Mutations at the interface of a nanobody and a DUF3240 protein

A lone tryptophan marks the site, a largely helical surface on a DUF3240 domain-containing protein from Hyphomicrobiales. Its helix also presents a tyrosine and several charged side chains, while a second helix offers a glycine-rich face. The binder is a nanobody of 119 residues, and both chains are numbered sequentially as shown. All structures and binding effects here are computed rather than measured, and may be mistaken.

Target sequence: MQIVEVFLPLDTGSGIPIEPEIIEGIVGGLADRFGGATAFTRAPADGLWKQGATMQKDRILIIEVMVSELDQGWWKKYRTKLEREFEQDEVLIRVTSCRTI

Starting nanobody: EVQLVESGGGLVQPGGSLRLSCAASGFNFLKSAMSWVRQAPGKGLEWVATIFAGLSDGDYVDSVKGRFTISRDNAKKSLYLQMNSLRAEDTAVYYCAKEQGEYDDIVSRGQGTLVTVSS

In the starting model, the binder's CDR1 loop lies against target E21, E24, G25 and G28. CDR2 spans both helices, touching target G25 and I26 on one and residues from W74 to E85 on the other. CDR3 meets target R33 and F34. Each design below makes one mutation in the running best, which is initially the starting nanobody.

Design 1. D to F at position 57, in CDR2, is predicted to be strongly deleterious. The aspartate forms a salt bridge with target R84, whereas the phenylalanine design cannot be placed on the target with confidence. A bulky, uncharged ring is probably a poor partner for this basic patch, and the aspartate stays.

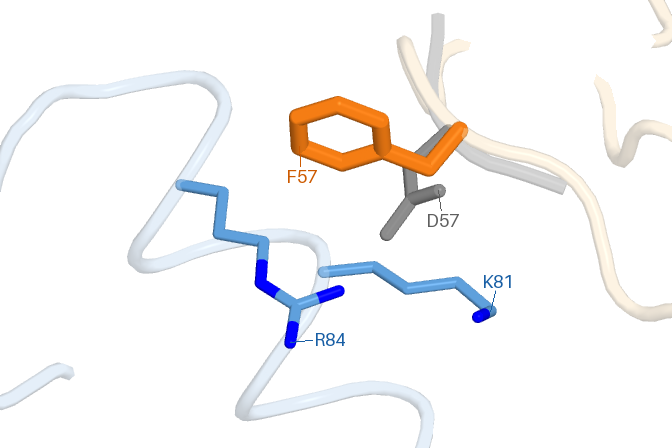
D to F at position 57, laid onto the earlier pose, with the old side chain gray, the new one orange and target K81 and R84 blue. Each close-up shows one of several predicted models, with close polar atoms joined by dashes; only those that persist from model to model count as bonds in the text.

Design 2. With K to T at position 31, in CDR1, the design outperforms the starting nanobody in silico and becomes the running best. Both residues rest against target G28, so the contacts alone do not explain the gain. Glycine leaves the helix backbone exposed, and a short threonine may settle there at less cost than a long, flexible lysine.

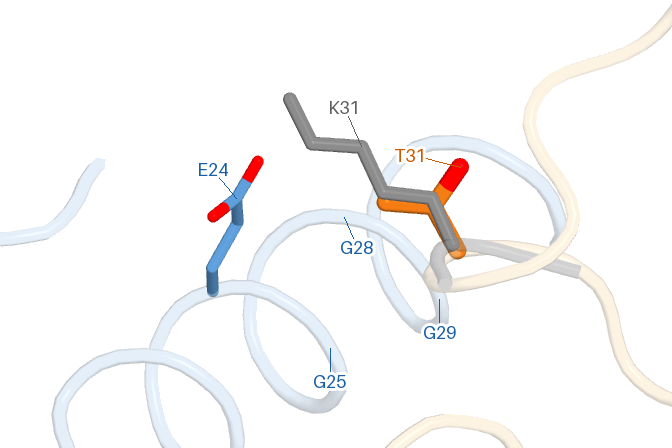
K to T at position 31, beside target E24, G25, G28 and G29.

Design 3. G to Q at position 58, in CDR2, underperforms by a wide margin in silico and is dropped. In the running best, the glycine backbone hydrogen-bonds to target K81; with glutamine, no reliable binding arrangement emerges. The loop may lack room for a side chain here, or need a backbone shape that glycine adopts most easily.

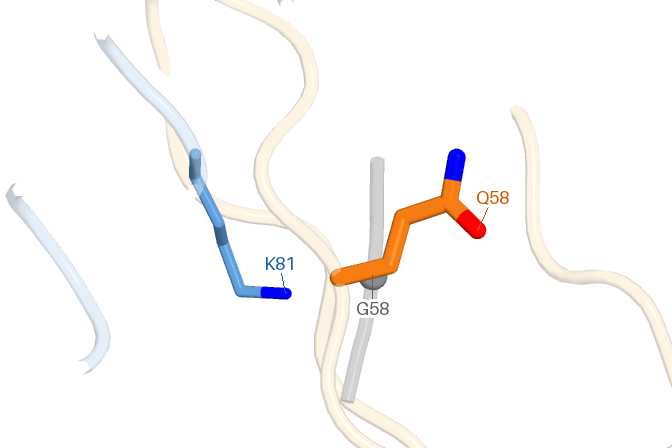
G to Q at position 58, overlaid on the earlier pose near target K81.

Design 4. D to E at position 57 is predicted to be neutral. In the running best, aspartate forms salt bridges with target K81 and R84. Glutamate pairs only with R84 but also lies against it. Nearby, binder G58 loses its hydrogen bond to target K81, and binder D59 its salt bridge to target K77. Keeping a negative charge near the arginine appears to be enough. The running best is unchanged.

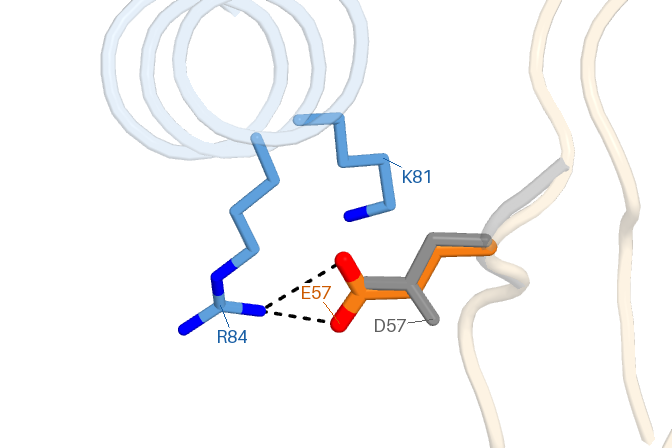
D to E at position 57, with target K81 and R84.

Design 5. F to Y at position 52, in CDR2, is predicted to be beneficial and is carried forward. Either ring nestles against target W74, Y78 and K81, but the tyrosine hydroxyl adds a hydrogen bond to W74. That bond plausibly accounts for the gain, since it comes with the aromatic packing intact. The design improves even though binder D57 and G58 lose their polar links to target K81, and binder D59 its link to target K77.

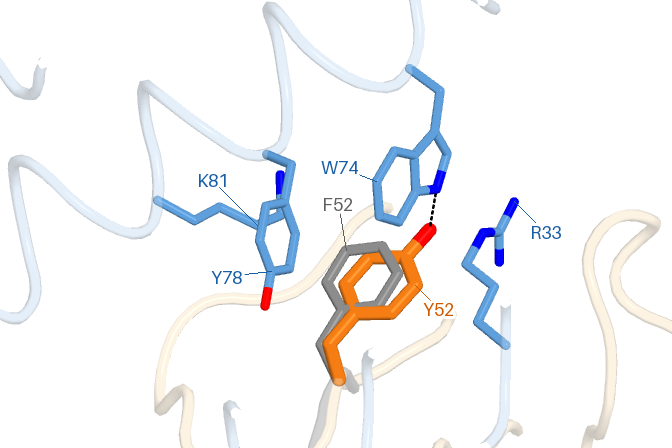
F to Y at position 52, among target R33, W74, Y78 and K81.

Design 6. D to E at position 57, now alongside binder Y52, makes no appreciable difference in silico. Both acids form the salt bridge with target R84, and the longer glutamate also leans on target K81 and R84. The added contact brings no evident benefit, which suggests that charge matters more than length here. Aspartate is retained.

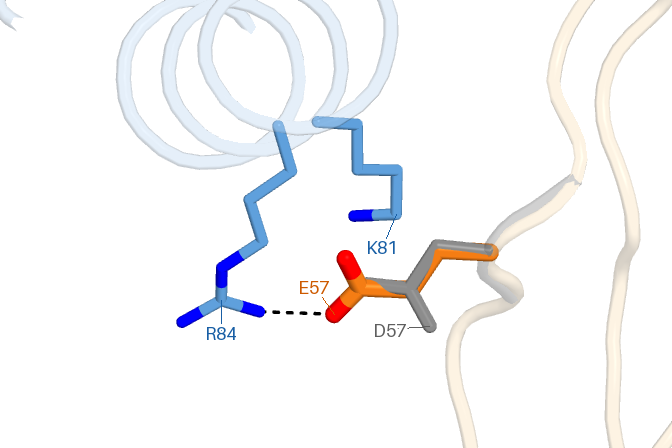
D to E at position 57, next to target K81 and R84.

Design 7. A design with L to Y at position 30, in CDR1, underperforms the running best in silico. Leucine fits against target E21, E24 and G25, while tyrosine only grazes E24 and G25. The hydrogen bond from binder framework residue N74 to target E21 also disappears. The large, rigid ring seems to follow this helical surface less well than leucine, which stays.

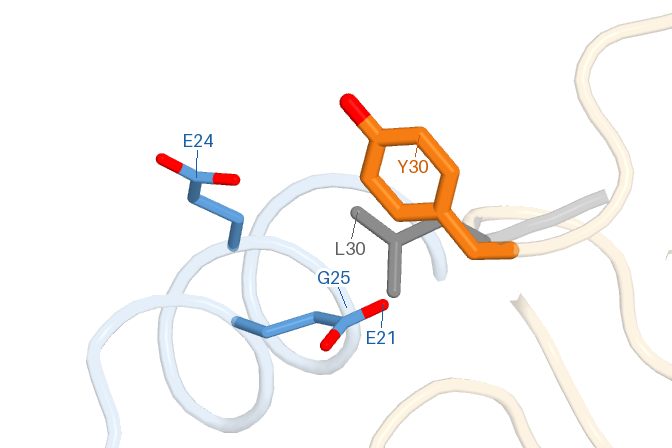
L to Y at position 30, facing target E21, E24 and G25.

Design 8. T to L at position 31 is predicted to be deleterious, so threonine remains. Leucine keeps the contact with target G28 and extends to target E24, yet the wider contact does not help. One possible cost is a nonpolar group next to a carboxylate that prefers water. Since lysine also trails threonine, the position seems to suit a compact side chain.

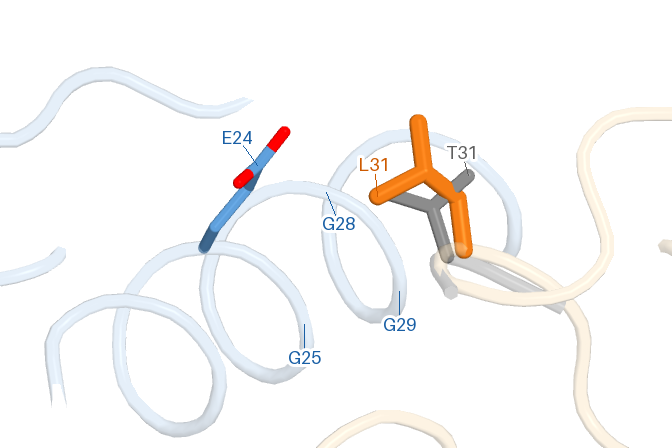
T to L at position 31, with target E24, G25, G28 and G29.

Design 9. L to Y at position 55, in CDR2, underperforms severely in silico and is set aside. Leucine reaches both helices, contacting target I26, Y78, K81 and E85, and the tyrosine design yields no trustworthy complex. Those target residues, including the hydrocarbon stems of the charged ones, probably form a pocket that cannot accept a longer, flat side chain with a polar tip.

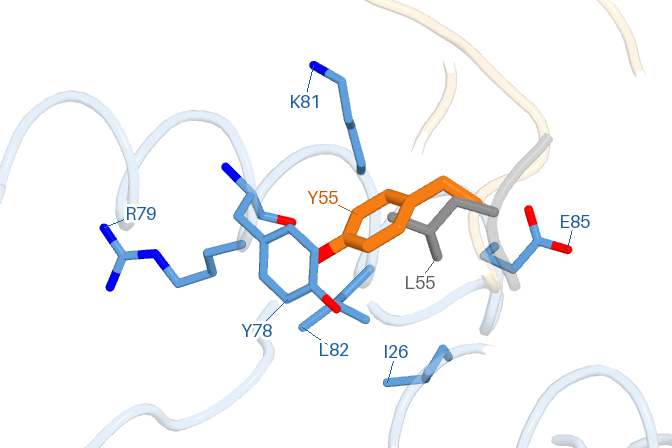
L to Y at position 55, laid onto the earlier pose among target I26, Y78, R79, K81, L82 and E85.

Design 10. For L to V at position 30, the predicted effect is neutral, and the running best keeps leucine. Valine still sits against target E21 and E24, though it no longer covers G25, so a smaller branched hydrocarbon appears sufficient. Binder N74 again loses its hydrogen bond to target E21, which suggests that this loss alone does not explain the result with tyrosine.

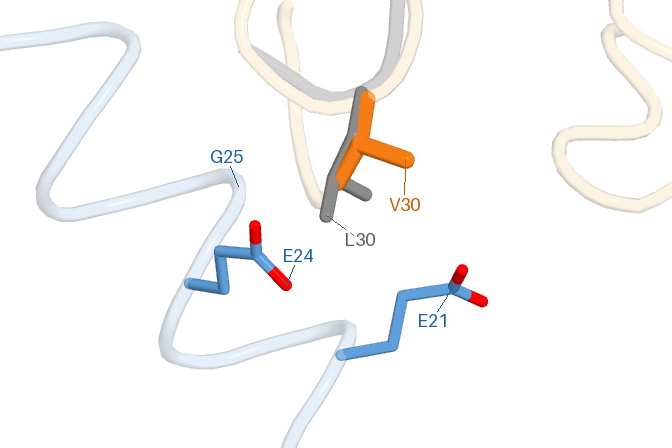
L to V at position 30, beside target E21, E24 and G25.

Design 11. G to L at position 54, in CDR2, is predicted to be highly deleterious. Glycine lies just within reach of target I22, G25, I26 and E85, and with leucine the nanobody finds no convincing placement. The loop probably passes so near the target that a side chain would force the two apart. Glycine is kept.

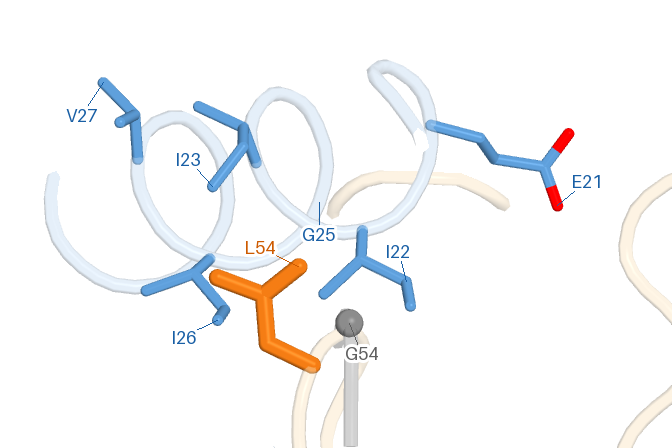
G to L at position 54, overlaid on the earlier pose with target E21, I22, I23, G25, I26 and V27.

Design 12. With D to E at position 59, in CDR2, the design is on a par with the running best in silico and does not replace it. Aspartate forms a salt bridge with target K81, and glutamate forms one with target K77 instead. The lysines lie about a helical turn apart, and either seems an adequate partner for an acid here.

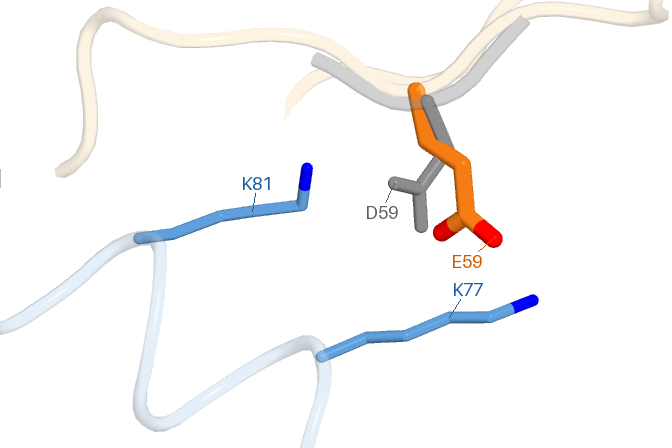
D to E at position 59, with target K77 and K81.

Design 13. L to S at position 30 is predicted to be deleterious and is not adopted. Where leucine covers target E21, E24 and G25, serine merely brushes G25. It probably offers too little nonpolar surface to lie along the glutamate stems. Together with tyrosine and valine, it points to a preference for a medium-sized aliphatic residue.

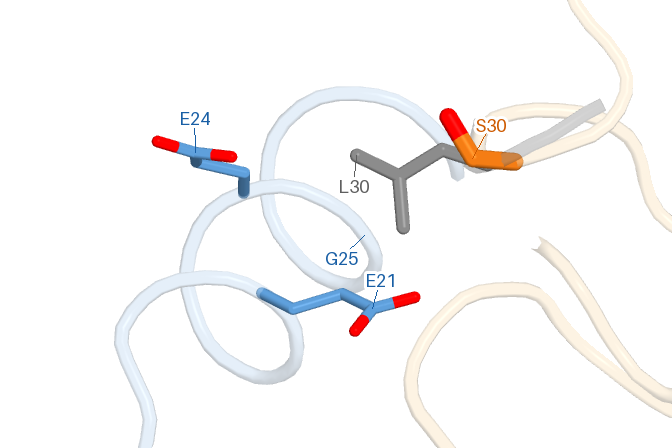
L to S at position 30, near target E21, E24 and G25.

Design 14. G to A at position 58 greatly underperforms in silico, and glycine stays. In the running best, glycine makes only glancing contact with target K81. With alanine the nanobody shifts on the target, leaving this position faintly touching target R33. Binder L30 comes away from target E24 and G25, binder T31 moves from target G28 to E24, and binder Y52 gains contact with target D32 and R33. As both alanine and glutamine are costly, the loop likely depends on glycine's small size or backbone freedom.

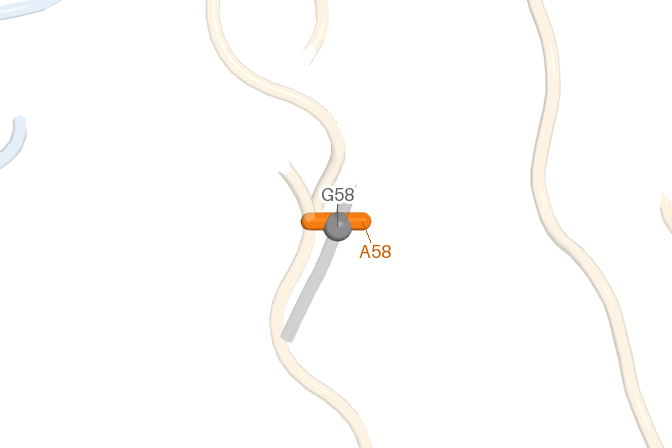
G to A at position 58, with the old binder laid onto the new pose and no target residue close enough to draw.

Design 15. The prediction for G to A at position 54 is strongly deleterious, and the mutation is discarded. Glycine skims target I22, G25, I26 and E85, but the alanine design, like the leucine one, has no dependable bound structure. Even a methyl group appears to be too much. A residue with little contact of its own may matter because it lets its neighbors approach.

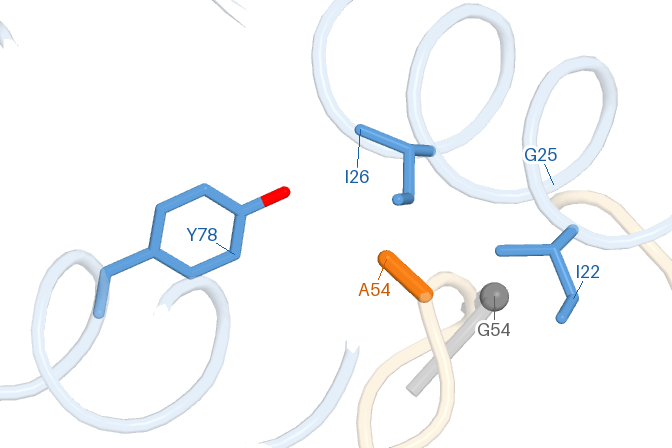
G to A at position 54, placed on the earlier pose beside target I22, G25, I26 and Y78.

Design 16. A design carrying L to T at position 55 falls far below the running best in silico. Leucine's fit among target I26, Y78, K81 and E85 gives way to a complex too uncertain to interpret. Threonine is shorter and more polar, and probably leaves the pocket underfilled. With tyrosine also disfavored, both shape and nonpolar character seem to count, and leucine is retained.

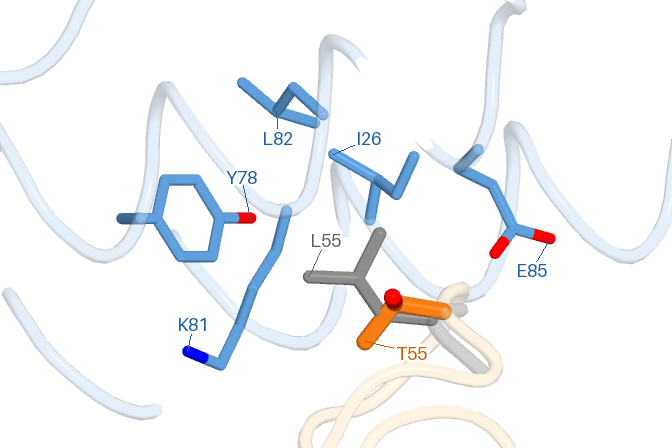
L to T at position 55, laid onto the earlier pose among target I26, Y78, K81, L82 and E85.

Design 17. G to L at position 101, in CDR3, is predicted to be deleterious and is not kept. Glycine lightly touches target D32 and R33, whereas leucine presses against R33. In exchange, binder E102 loses its backbone hydrogen bonding with that arginine, and binder D104 loses its salt bridge to it. The new nonpolar contact seems a poor substitute for this polar network.

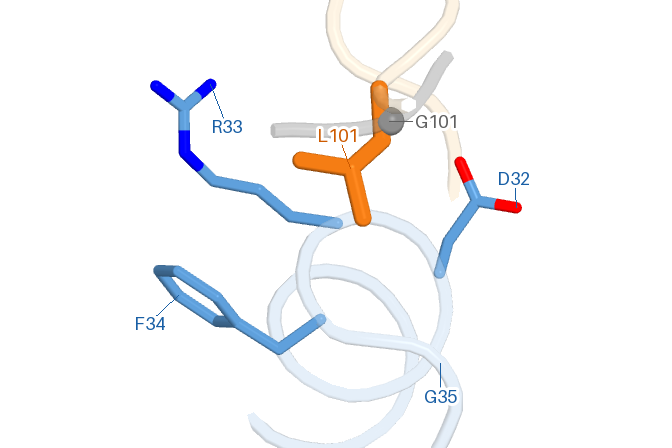
G to L at position 101, with target D32, R33, F34 and G35.

Design 18. G to V at position 101 underperforms in silico, leaving the running best as it is. Unlike glycine, which sits at the edge of target D32 and R33, valine makes no consistent contact. Binder E102 again loses its backbone hydrogen bonding with target R33, and also parts from target F34. The loss shared with the leucine design suggests that glycine lets CDR3 align its backbone with the target's.

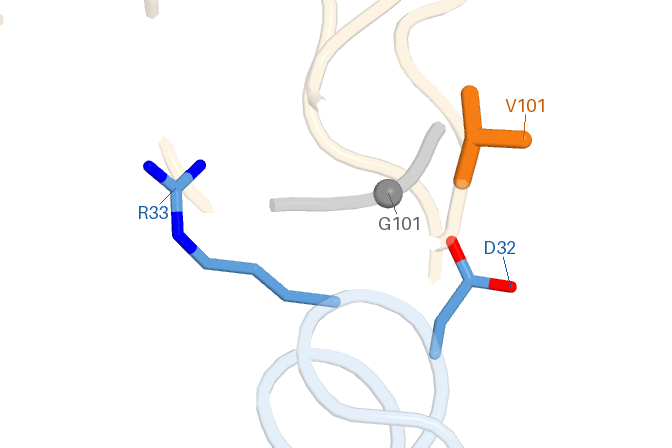
G to V at position 101, near target D32 and R33.

Design 19. E to I at position 99, in CDR3, is predicted to be beneficial, and the design becomes the running best. Neither residue has more than marginal contact with target D32, and the changes appear in the neighbors. Binder Q100 now rests on target D32 and hydrogen-bonds to it, while binder E102 gains packing against target R33. Removing a negative charge near the target's aspartate may relieve repulsion and let the loop settle closer.

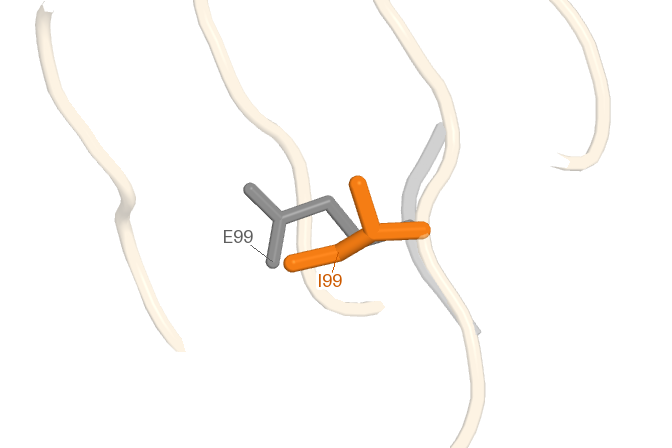
E to I at position 99, with no target residue close enough to draw.

The best design overall is design 19, which combines K to T at position 31, F to Y at position 52 and E to I at position 99. It far outperforms the starting nanobody in silico, and its interface is predicted with confidence.

Final nanobody: EVQLVESGGGLVQPGGSLRLSCAASGFNFLTSAMSWVRQAPGKGLEWVATIYAGLSDGDYVDSVKGRFTISRDNAKKSLYLQMNSLRAEDTAVYYCAKIQGEYDDIVSRGQGTLVTVSS

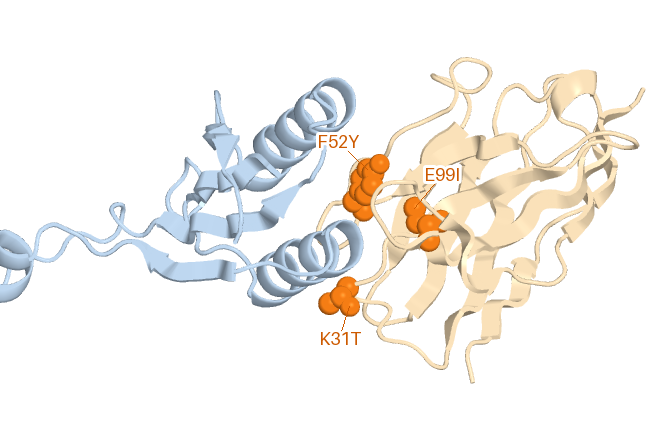
The final complex, with the target pale blue, the binder pale orange and the side chains that differ from the start as orange spheres.

Against this target, the predictions favor a binder built around a closely fitted CDR2. Leucine at position 55 sits between target I26 and Y78, and neither tyrosine nor threonine can stand in for it. Tyrosine at position 52 gives target W74 both aromatic packing and a hydrogen bond. Acids at positions 57 and 59 answer target R84 and the nearby lysines, with aspartate and glutamate about equally suitable. Binder S56 hydrogen-bonds to target E85, although no mutation tests its importance.

In CDR1, the predictions favor leucine or valine at position 30 and a compact threonine at position 31, against the glycine-rich helix. In CDR3 they favor isoleucine over glutamate at position 99, with binder Q100, E102 and D104 engaging target D32, R33 and F34. The changes to avoid are a nonpolar ring in place of the acid at position 57, a tiny or aromatic residue at position 30, and a long one at position 31. Binder G54, G58 and G101 are best left as glycines: every side chain tried there is predicted to weaken binding, most severely at positions 54 and 58.